# Questions at the Interface of a Heme-Binding Protein

## The starting design

Q: What is the target, and what is known about the binding?

A: The target is a heme-binding protein from an unclassified Streptomyces. Structures and binding effects alike are computed here, not measured, and may be mistaken.

The target sequence: MHSTRTVGLSDARPIIDVGIAEADRIGAPSNIAVADAGGGPVAHLRMDGAQLGSIEHSIDKAHTSVLVRPPAIWPGTPNRGEFWSMALSGVGRVLVFAGGLPLRIDDEVVGAVGVSDGSPERDTAVAKAAAL

The starting binder, a minibinder of 92 residues: MSPEEIVRKIKELIEQFAKDNPEFANENGKLDETKLDPNDLKLIKELAKEIAESIMGYNVIFEFPNLPPFAIGPDFIVPLLPFKGPFPDLFQ

Computed backbone of the complex, before any changes:
Amino acid sequence: MHSTRTVGLSDARPIIDVGIAEADRIGAPSNIAVADAGGGPVAHLRMDGAQLGSIEHSIDKAHTSVLVRPPAIWPGTPNRGEFWSMALSGVGRVLVFAGGLPLRIDDEVVGAVGVSDGSPERDTAVAKAAAL
Amino acid sequence: MSPEEIVRKIKELIEQFAKDNPEFANENGKLDETKLDPNDLKLIKELAKEIAESIMGYNVIFEFPNLPPFAIGPDFIVPLLPFKGPFPDLFQ
Repeated sequence: MHSTRTVGLSDARPIIDVGIAEADRIGAPSNIAVADAGGGPVAHLRMDGAQLGSIEHSIDKAHTSVLVRPPAIWPGTPNRGEFWSMALSGVGRVLVFAGGLPLRIDDEVVGAVGVSDGSPERDTAVAKAAAL
Repeated sequence: MSPEEIVRKIKELIEQFAKDNPEFANENGKLDETKLDPNDLKLIKELAKEIAESIMGYNVIFEFPNLPPFAIGPDFIVPLLPFKGPFPDLFQ
């Protein structure tokens, strides 16, 4: 069942290429990562001019966006880079981030894309383009 | 919206949820996550939908002590996952 419904390298390359084109169009040099259905990294590309600190962020956003896995970064401190956290009423937690989207075939999550340039709006735009 | 504004909006929605559902509130009228019932998720799904409609391109991951983890984004709402046992591993 699952052996045919996960993103592989041949799928990830065109996804990343579309992300690069959108990042170029909007002037947002980015790190772009693709994860498979288990949240494992498949591919990552760093555009020239993208921040080194955002490499792990893009990979973590892809991993987290598979949506059946806990966040790769679960902060002990709020506002950690491109992930923001808020404690609820004592014991619950909320984690907020932009630039991650699941990849779907027929409503089945087969992987995810993660994008990081340091701007939530640009990260979202690149991820949406790549995930089409 | 800035990330600070999104966090503030989420806090406001959770506070309104507690006002509308006082059986899940503490003595100060704030949400008491320990009162949530994992066998009746209808109201939590309604809260998740309101949050999803209010955020603009962000993903929100919720971790409550008595519920399976779930994620909300503007383009998707992931339903609460079925348990593999009494409580699935929230950090897989």

Q: How does the starting design sit on the target?

A: In the modelled complex, the binder's strand 1 runs beside a target strand. Binder N59, I61 and E63 pair backbone to backbone with target F97, L95 and R93. Helix 1 lays P3, V7 and K11 over target W84 and M86, with P3 also on P120. Further along the binder, F76, V78 and L81 cover target L67, V68 and P102. Most of this target surface is hydrophobic, with charge at a few points such as R93.

## Strand 1 and helix 1

Q: Characterise the effect of the edit E63A on predicted binding to the target. Binder E63, on strand 1, forms a salt bridge with target R93, pairs with its backbone, and hydrogen-bonds to target W74.

A: Binding is predicted to suffer, so E63 stays. The model gives no reliable placement for A63, so its contacts can't be read. A likely reason is that alanine has no charge to set against R93 and no polar group to offer W74.

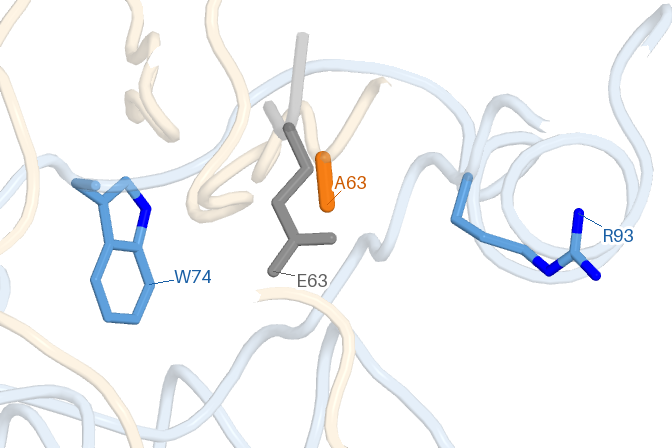
Close-up of E63A, with the old side chain in gray, the new one in orange and target residues W74 and R93 in blue. Dashes in these pictures mark polar contacts in a single prediction; the text goes by what most predictions agree on, which may be fewer bonds.

Q: Does I14F compromise predicted binding relative to the running best, still the starting design? Binder I14, on helix 1, makes only slight contact with target L88.

A: No, it is predicted to match it, and the edit is not carried forward. F14 now rests properly against L88, and binder F64 gains a contact with target G92. One hydrophobic residue has replaced another at the rim of the contact, which may be why so little changes.

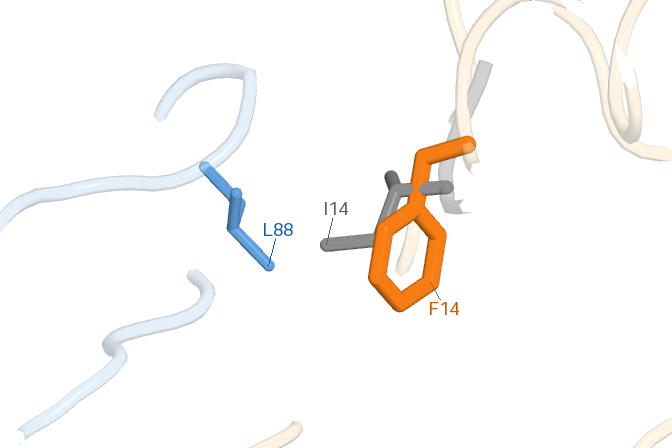
Close-up of I14F beside target residue L88.

## The loop at position 58 and the strand beyond it

Q: I hope you don't mind my asking, but does a design with Y58R + F64W + D75R reduce how well the binder is predicted to hold onto the target? Binder Y58 lies against target V96, F97, A98 and P120, and F64 against target L88. D75 has no steady contact.

A: Yes, the hold is predicted to be reduced, and all three edits are dropped. The modelled complex is too uncertain to show what the new residues touch. Arginine's charge probably suits the hydrophobic surface under Y58 poorly, but with three edits made together, the loss can't be pinned on any one.

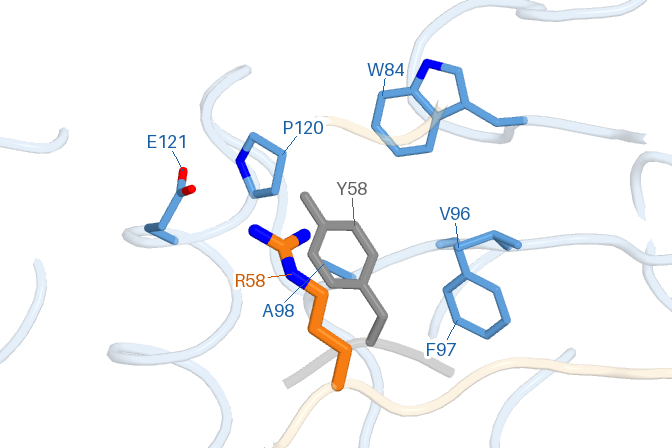
Close-up of Y58R, laid onto the earlier design's pose, with target residues W84, V96, F97, A98, P120 and E121.

Q: Characterise the effect of I61E on predicted binding to the target. Binder I61, mid-strand, packs against target T64, P71, L95 and F97 while its backbone pairs with L95.

A: Binding is predicted to suffer, and I61 is kept. No dependable pose emerges for E61. The probable reason is that a negative charge is poorly suited to a mostly hydrophobic pocket.

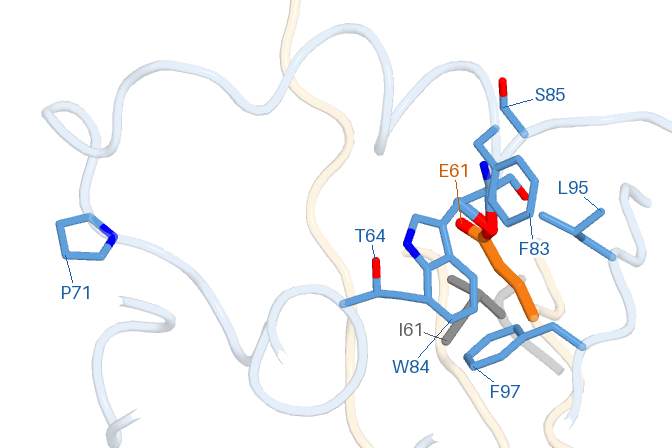
Close-up of I61E, with target residues T64, P71, F83, W84, S85, L95 and F97.

Q: Does the design E33G + G57I + N59S compromise predicted binding relative to the running best? Binder E33, in a loop, packs on target L88. G57 makes a backbone hydrogen bond to target T124. N59 pairs with the backbone of target F97, packs on it, and its side chain bonds to the backbone of G100.

A: No, it is predicted to be an improvement, and all three edits are carried forward. The binder shifts in its pose. G33 now pairs backbone to backbone with target G90, while I57 keeps the bond to T124 and adds packing on P120, E121 and T124. S59 keeps every contact N59 had. Elsewhere, binder P69, F76 and V78 gain contacts with target V68, L101 and P102. The added hydrophobic bulk at 57 may help, but no variant separates the three edits.

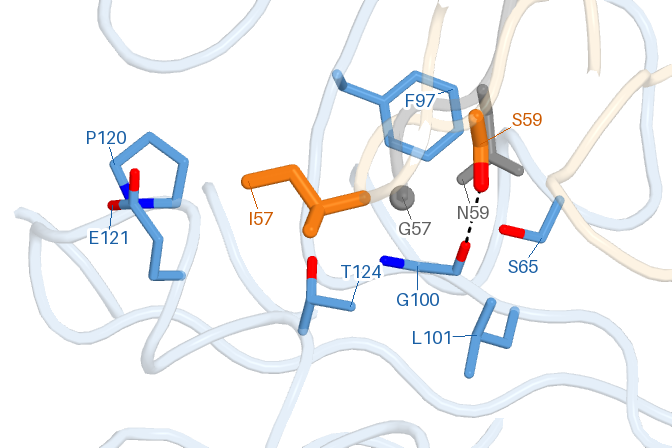
Close-up of N59S and G57I, with target residues S65, F97, G100, L101, P120, E121 and T124.

## Helix 1 and the loop at position 58

Q: I hope you don't mind my asking, but does V7L reduce how well the binder is predicted to hold onto the target? Binder V7, on helix 1, packs on target M86 alone.

A: No, the hold is predicted to become firmer, and L7 joins the running best. L7 reaches target W84, S85, M86, V94 and V96. Some contacts made by binder V60, L80 and L81 are lost in exchange. The likely reason is size: leucine is larger than valine and covers more of this hydrophobic surface.

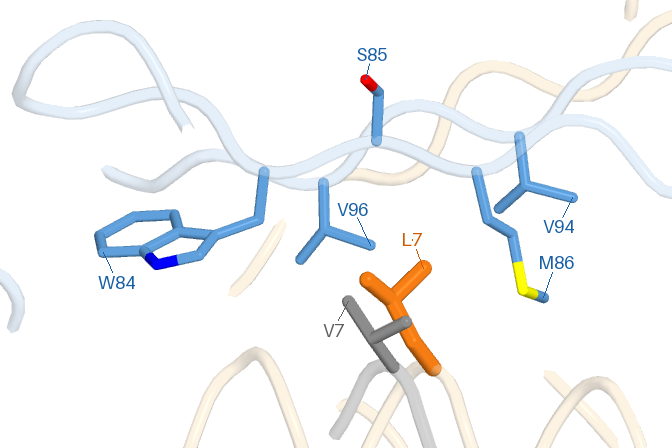
Close-up of V7L, with target residues W84, S85, M86, V94 and V96.

Q: Characterise the effect of Y58Q on predicted binding to the target. Binder Y58 still packs on target V96, F97, A98 and P120, and this time it is edited alone.

A: Binding is predicted to suffer badly, and Y58 stays. The model finds no trustworthy position for Q58. Glutamine is more polar than tyrosine and has no aromatic ring, which probably leaves this hydrophobic patch poorly covered.

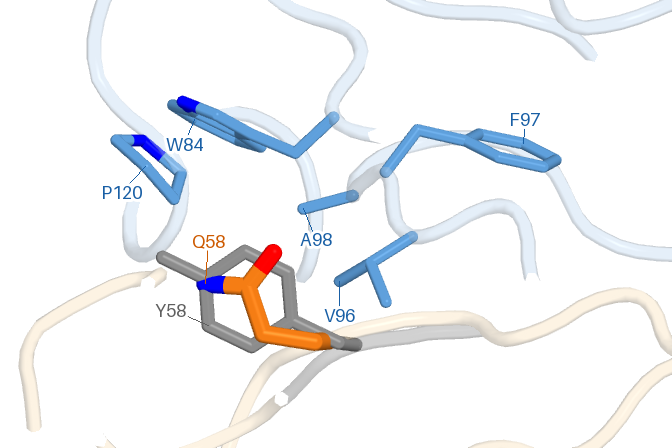
Close-up of Y58Q, with target residues W84, V96, F97, A98 and P120.

## The loop at position 33 and its neighbours

Q: Does G33I compromise predicted binding relative to the running best? Binder G33 pairs backbone to backbone with target G90.

A: No, it is predicted to match it, and G33 is retained. I33 loses that pairing and only grazes target G90 and V91. Binder V60, L80 and L81 regain contacts with target V96, V68 and G38, while I10, I57 and E63 each lose one. These gains and losses may offset each other, though the contacts don't settle it.

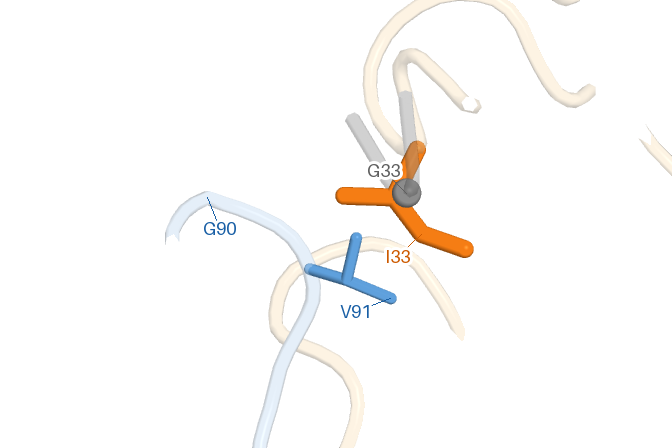
Close-up of G33I, with target residues G90 and V91.

Q: I hope you don't mind my asking, but does the design Y58H + P65E + F83I reduce how well the binder is predicted to hold onto the target? Binder Y58 packs as before, P65 rests on target V91, and F83 has no steady contact.

A: Yes, the hold is predicted to be greatly reduced, and none of the edits is kept. Their new contacts can't be read from so uncertain a model. Histidine is aromatic but more polar than tyrosine, which may count against it here. The charge at 65 could also contribute, and the shares can't be divided.

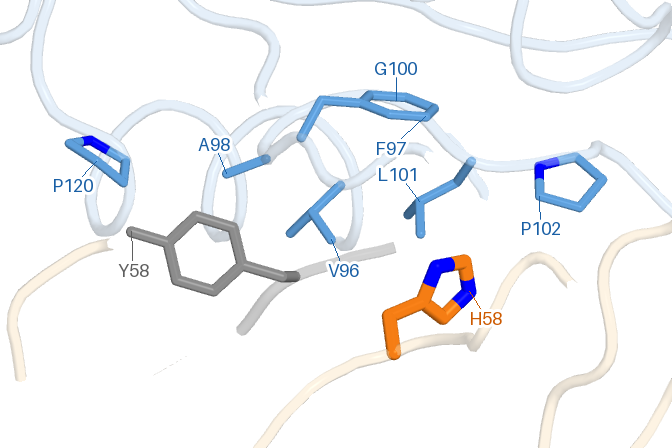
Close-up of Y58H, laid onto the earlier design's pose, with target residues V96, F97, A98, G100, L101, P102 and P120.

Q: Characterise the effect of L7V + G33N + D75W on predicted binding to the target. Binder L7 covers target W84, S85, M86, V94 and V96, G33 pairs with G90, and D75 now forms a salt bridge with target K128.

A: Binding is predicted to suffer badly, and the running best is unchanged. V7 falls back to M86 alone. N33 gains a side-chain hydrogen bond to the backbone of target V91, and W75 packs on L101, T124 and K128, but binder E4, I6 and I10 lose contacts. The smaller side chain at 7 probably accounts for part of the loss, since V7L alone was favorable. The rest can't be assigned.

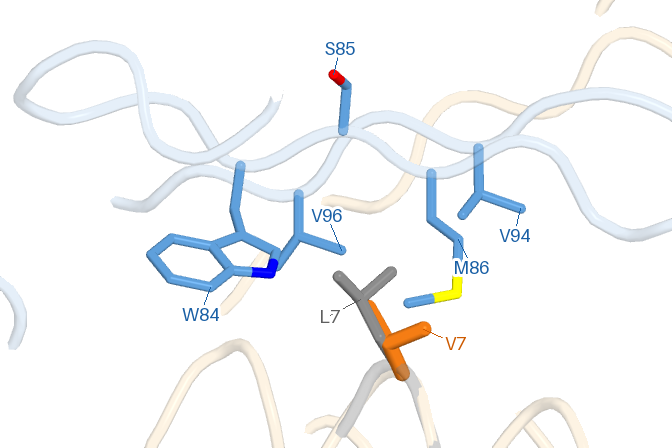
Close-up of L7V, with target residues W84, S85, M86, V94 and V96.

## Strand 1, helix 2 and the loop at position 69

Q: Does F62Y compromise predicted binding relative to the running best? Binder F62, on strand 1, packs on target V91 and V94.

A: Yes, it is predicted to compromise it severely, so F62 remains. Y62 has no pose firm enough to interpret. Tyrosine is phenylalanine plus a polar hydroxyl, which may be unwelcome beside valines, though the contacts don't explain so large a drop.

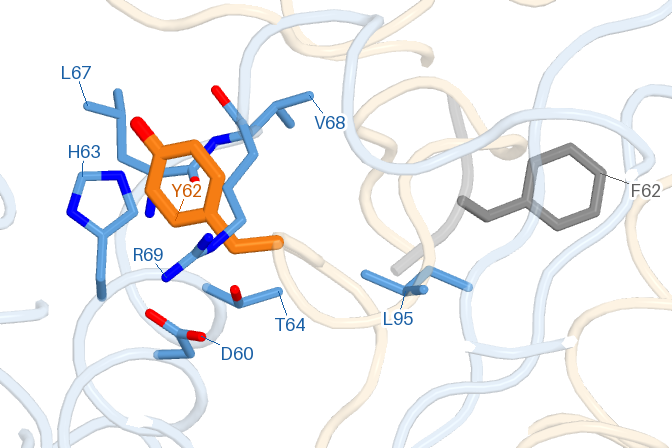
Close-up of F62Y, laid onto the earlier design's pose, with target residues D60, H63, T64, L67, V68, R69 and L95.

Q: I hope you don't mind my asking, but does L41P reduce how well the binder is predicted to hold onto the target? Binder L41 is on helix 2 and has no steady contact with the target.

A: No, the hold is predicted to become firmer, and P41 is carried forward. It touches nothing on the target either. Elsewhere, binder V60 and L81 gain contacts with target V96 and G38, and D75 exchanges its salt bridge with K128 for a backbone hydrogen bond to R104. P65 and V78 each lose a contact. This mixed picture doesn't explain the gain.

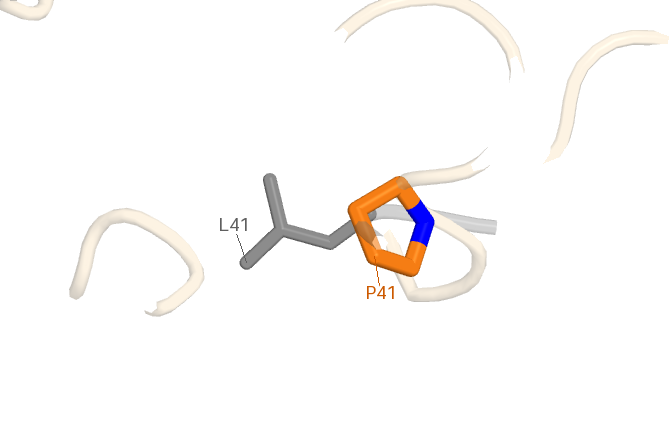
Close-up of L41P, where no target residue is close enough to be drawn.

Q: Characterise the effect of P69I on predicted binding to the target. Binder P69, in a loop, packs on target V68.

A: Binding is predicted to suffer badly, and P69 stays. I69 can't be placed with any assurance. Both residues are hydrophobic, so polarity offers no explanation, and the single contact with V68 doesn't supply one.

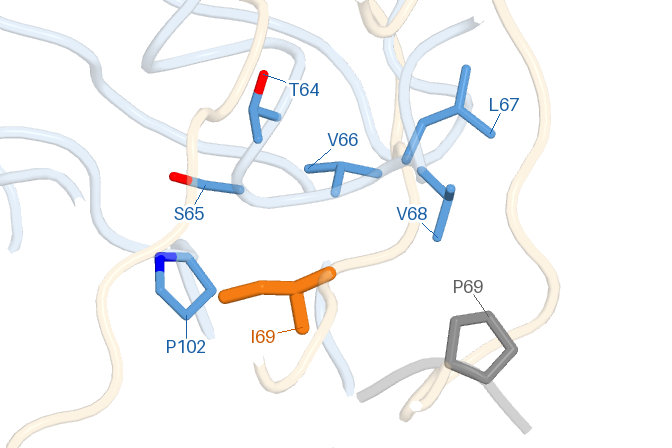
Close-up of P69I, laid onto the earlier design's pose, with target residues T64, S65, V66, L67, V68 and P102.

## Helix 1, strand 1 and the loop at position 81

Q: Does the design E4H + K11L + D32H compromise predicted binding relative to the running best? Binder E4 hydrogen-bonds to target W84, K11 packs on target M86 and L88, and D32 lightly touches G90.

A: Yes, it is predicted to compromise it severely, and all three edits are dropped. H4 bonds to target N79 instead of W84, L11 keeps only faint contact with M86 and L88, and H32 touches G90 as lightly as D32 did. Binder L7 and L81 also lose contacts. The lost bond to W84 may matter, but no single edit can be blamed.

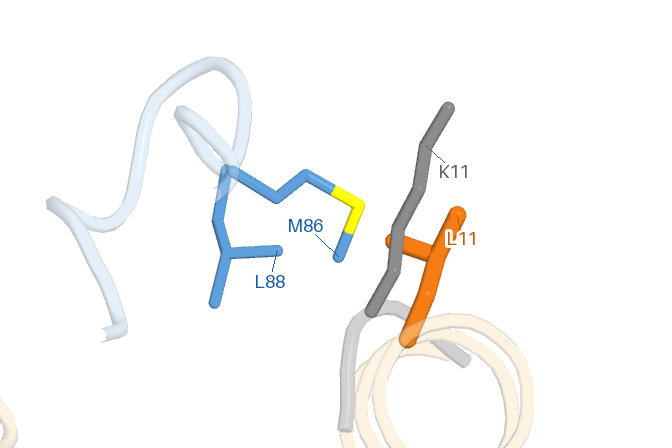
Close-up of K11L, with target residues M86 and L88.

Q: I hope you don't mind my asking, but does the design I10M + F62H + L81F reduce how well the binder is predicted to hold onto the target? Binder I10 packs on target M86 and V94, and F62 on V94. L81 packs on G38, V66 and L67 and pairs with the backbones of V66 and V68.

A: Yes, the hold is predicted to be greatly reduced, and the running best stands. The model is too unsure to show the new contacts. Polar histidine at 62 is a plausible contributor, as F62Y alone was also unfavorable, but the parts played by 10 and 81 remain unknown.

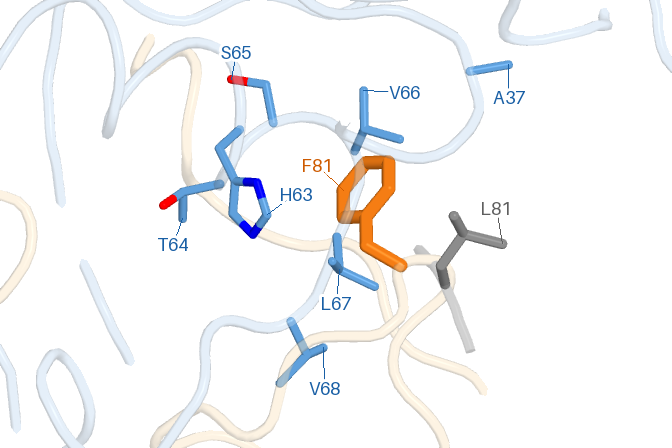
Close-up of L81F, laid onto the earlier design's pose, with target residues A37, H63, T64, S65, V66, L67 and V68.

Q: Characterise the effect of I61V on predicted binding to the target. Binder I61 pairs with the backbone of target L95 and packs on L95 and F97.

A: Binding is predicted to be unaltered, and I61 is kept. V61 retains the pairing and the packing on F97, losing only the packing on L95. Valine is smaller but still hydrophobic, which probably suffices here.

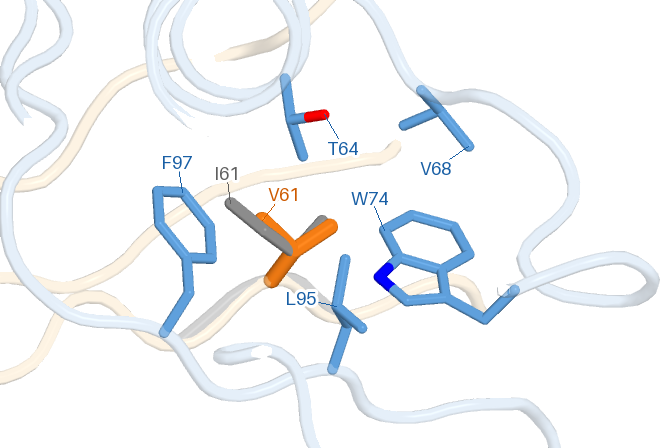
Close-up of I61V, with target residues T64, V68, W74, L95 and F97.

## The complete interface

Q: Which design is the overall best?

A: It is the one completed by L41P, which also carries V7L, E33G, G57I and N59S. Its binding is predicted to be far better than the starting design's, with a confidently modelled interface.

The final sequence: MSPEEILRKIKELIEQFAKDNPEFANENGKLDGTKLDPNDPKLIKELAKEIAESIMIYSVIFEFPNLPPFAIGPDFIVPLLPFKGPFPDLFQ

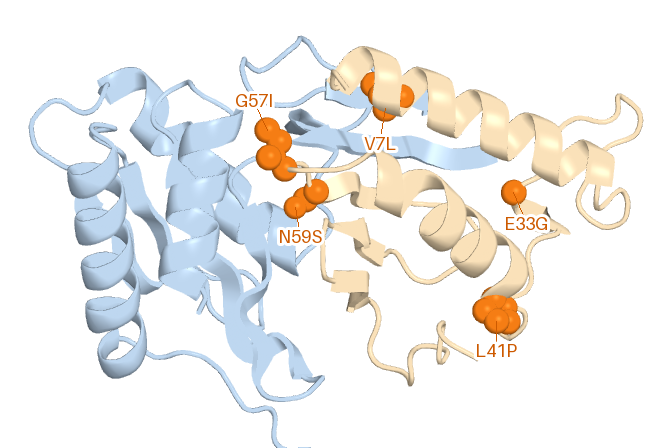
The whole final complex, with the target in pale blue, the binder in pale orange and the side chains that differ from the start as orange spheres.

## What this target wants from a binder

Q: Which positions carry the interface, and what does each need?

A: The predictions favor a hydrophobic strand 1 paired along target R93 to F97. Position 61 wants an aliphatic side chain: isoleucine and valine rank alike, while glutamate is unfavorable. Position 62 favors phenylalanine over tyrosine and probably over histidine. Position 63 favors glutamate, whose charge answers target R93.

Position 58 favors tyrosine against target V96, F97, A98 and P120. Glutamine alone is heavily disfavored, and arginine and histidine appear only in combinations that also rank lower. On helix 1, position 7 favors leucine over valine, covering target W84 to M86, V94 and V96. Proline is preferred to isoleucine at 69, and to leucine at 41, for reasons the contacts don't reveal.

Q: What should be avoided, and what remains open?

A: The predictions advise against charge or added polarity where the binder meets hydrophobic target surface, and against giving up the charge facing R93. Position 33 tolerates glycine or isoleucine, while asparagine was tried only in a losing combination. Isoleucine at 57 and serine at 59 arrived together with glycine at 33, so their separate worth is unknown. The roles of E4, I10, K11, D75 and L81 are likewise unproven, because they changed only alongside other residues. Keeping them is the cautious choice.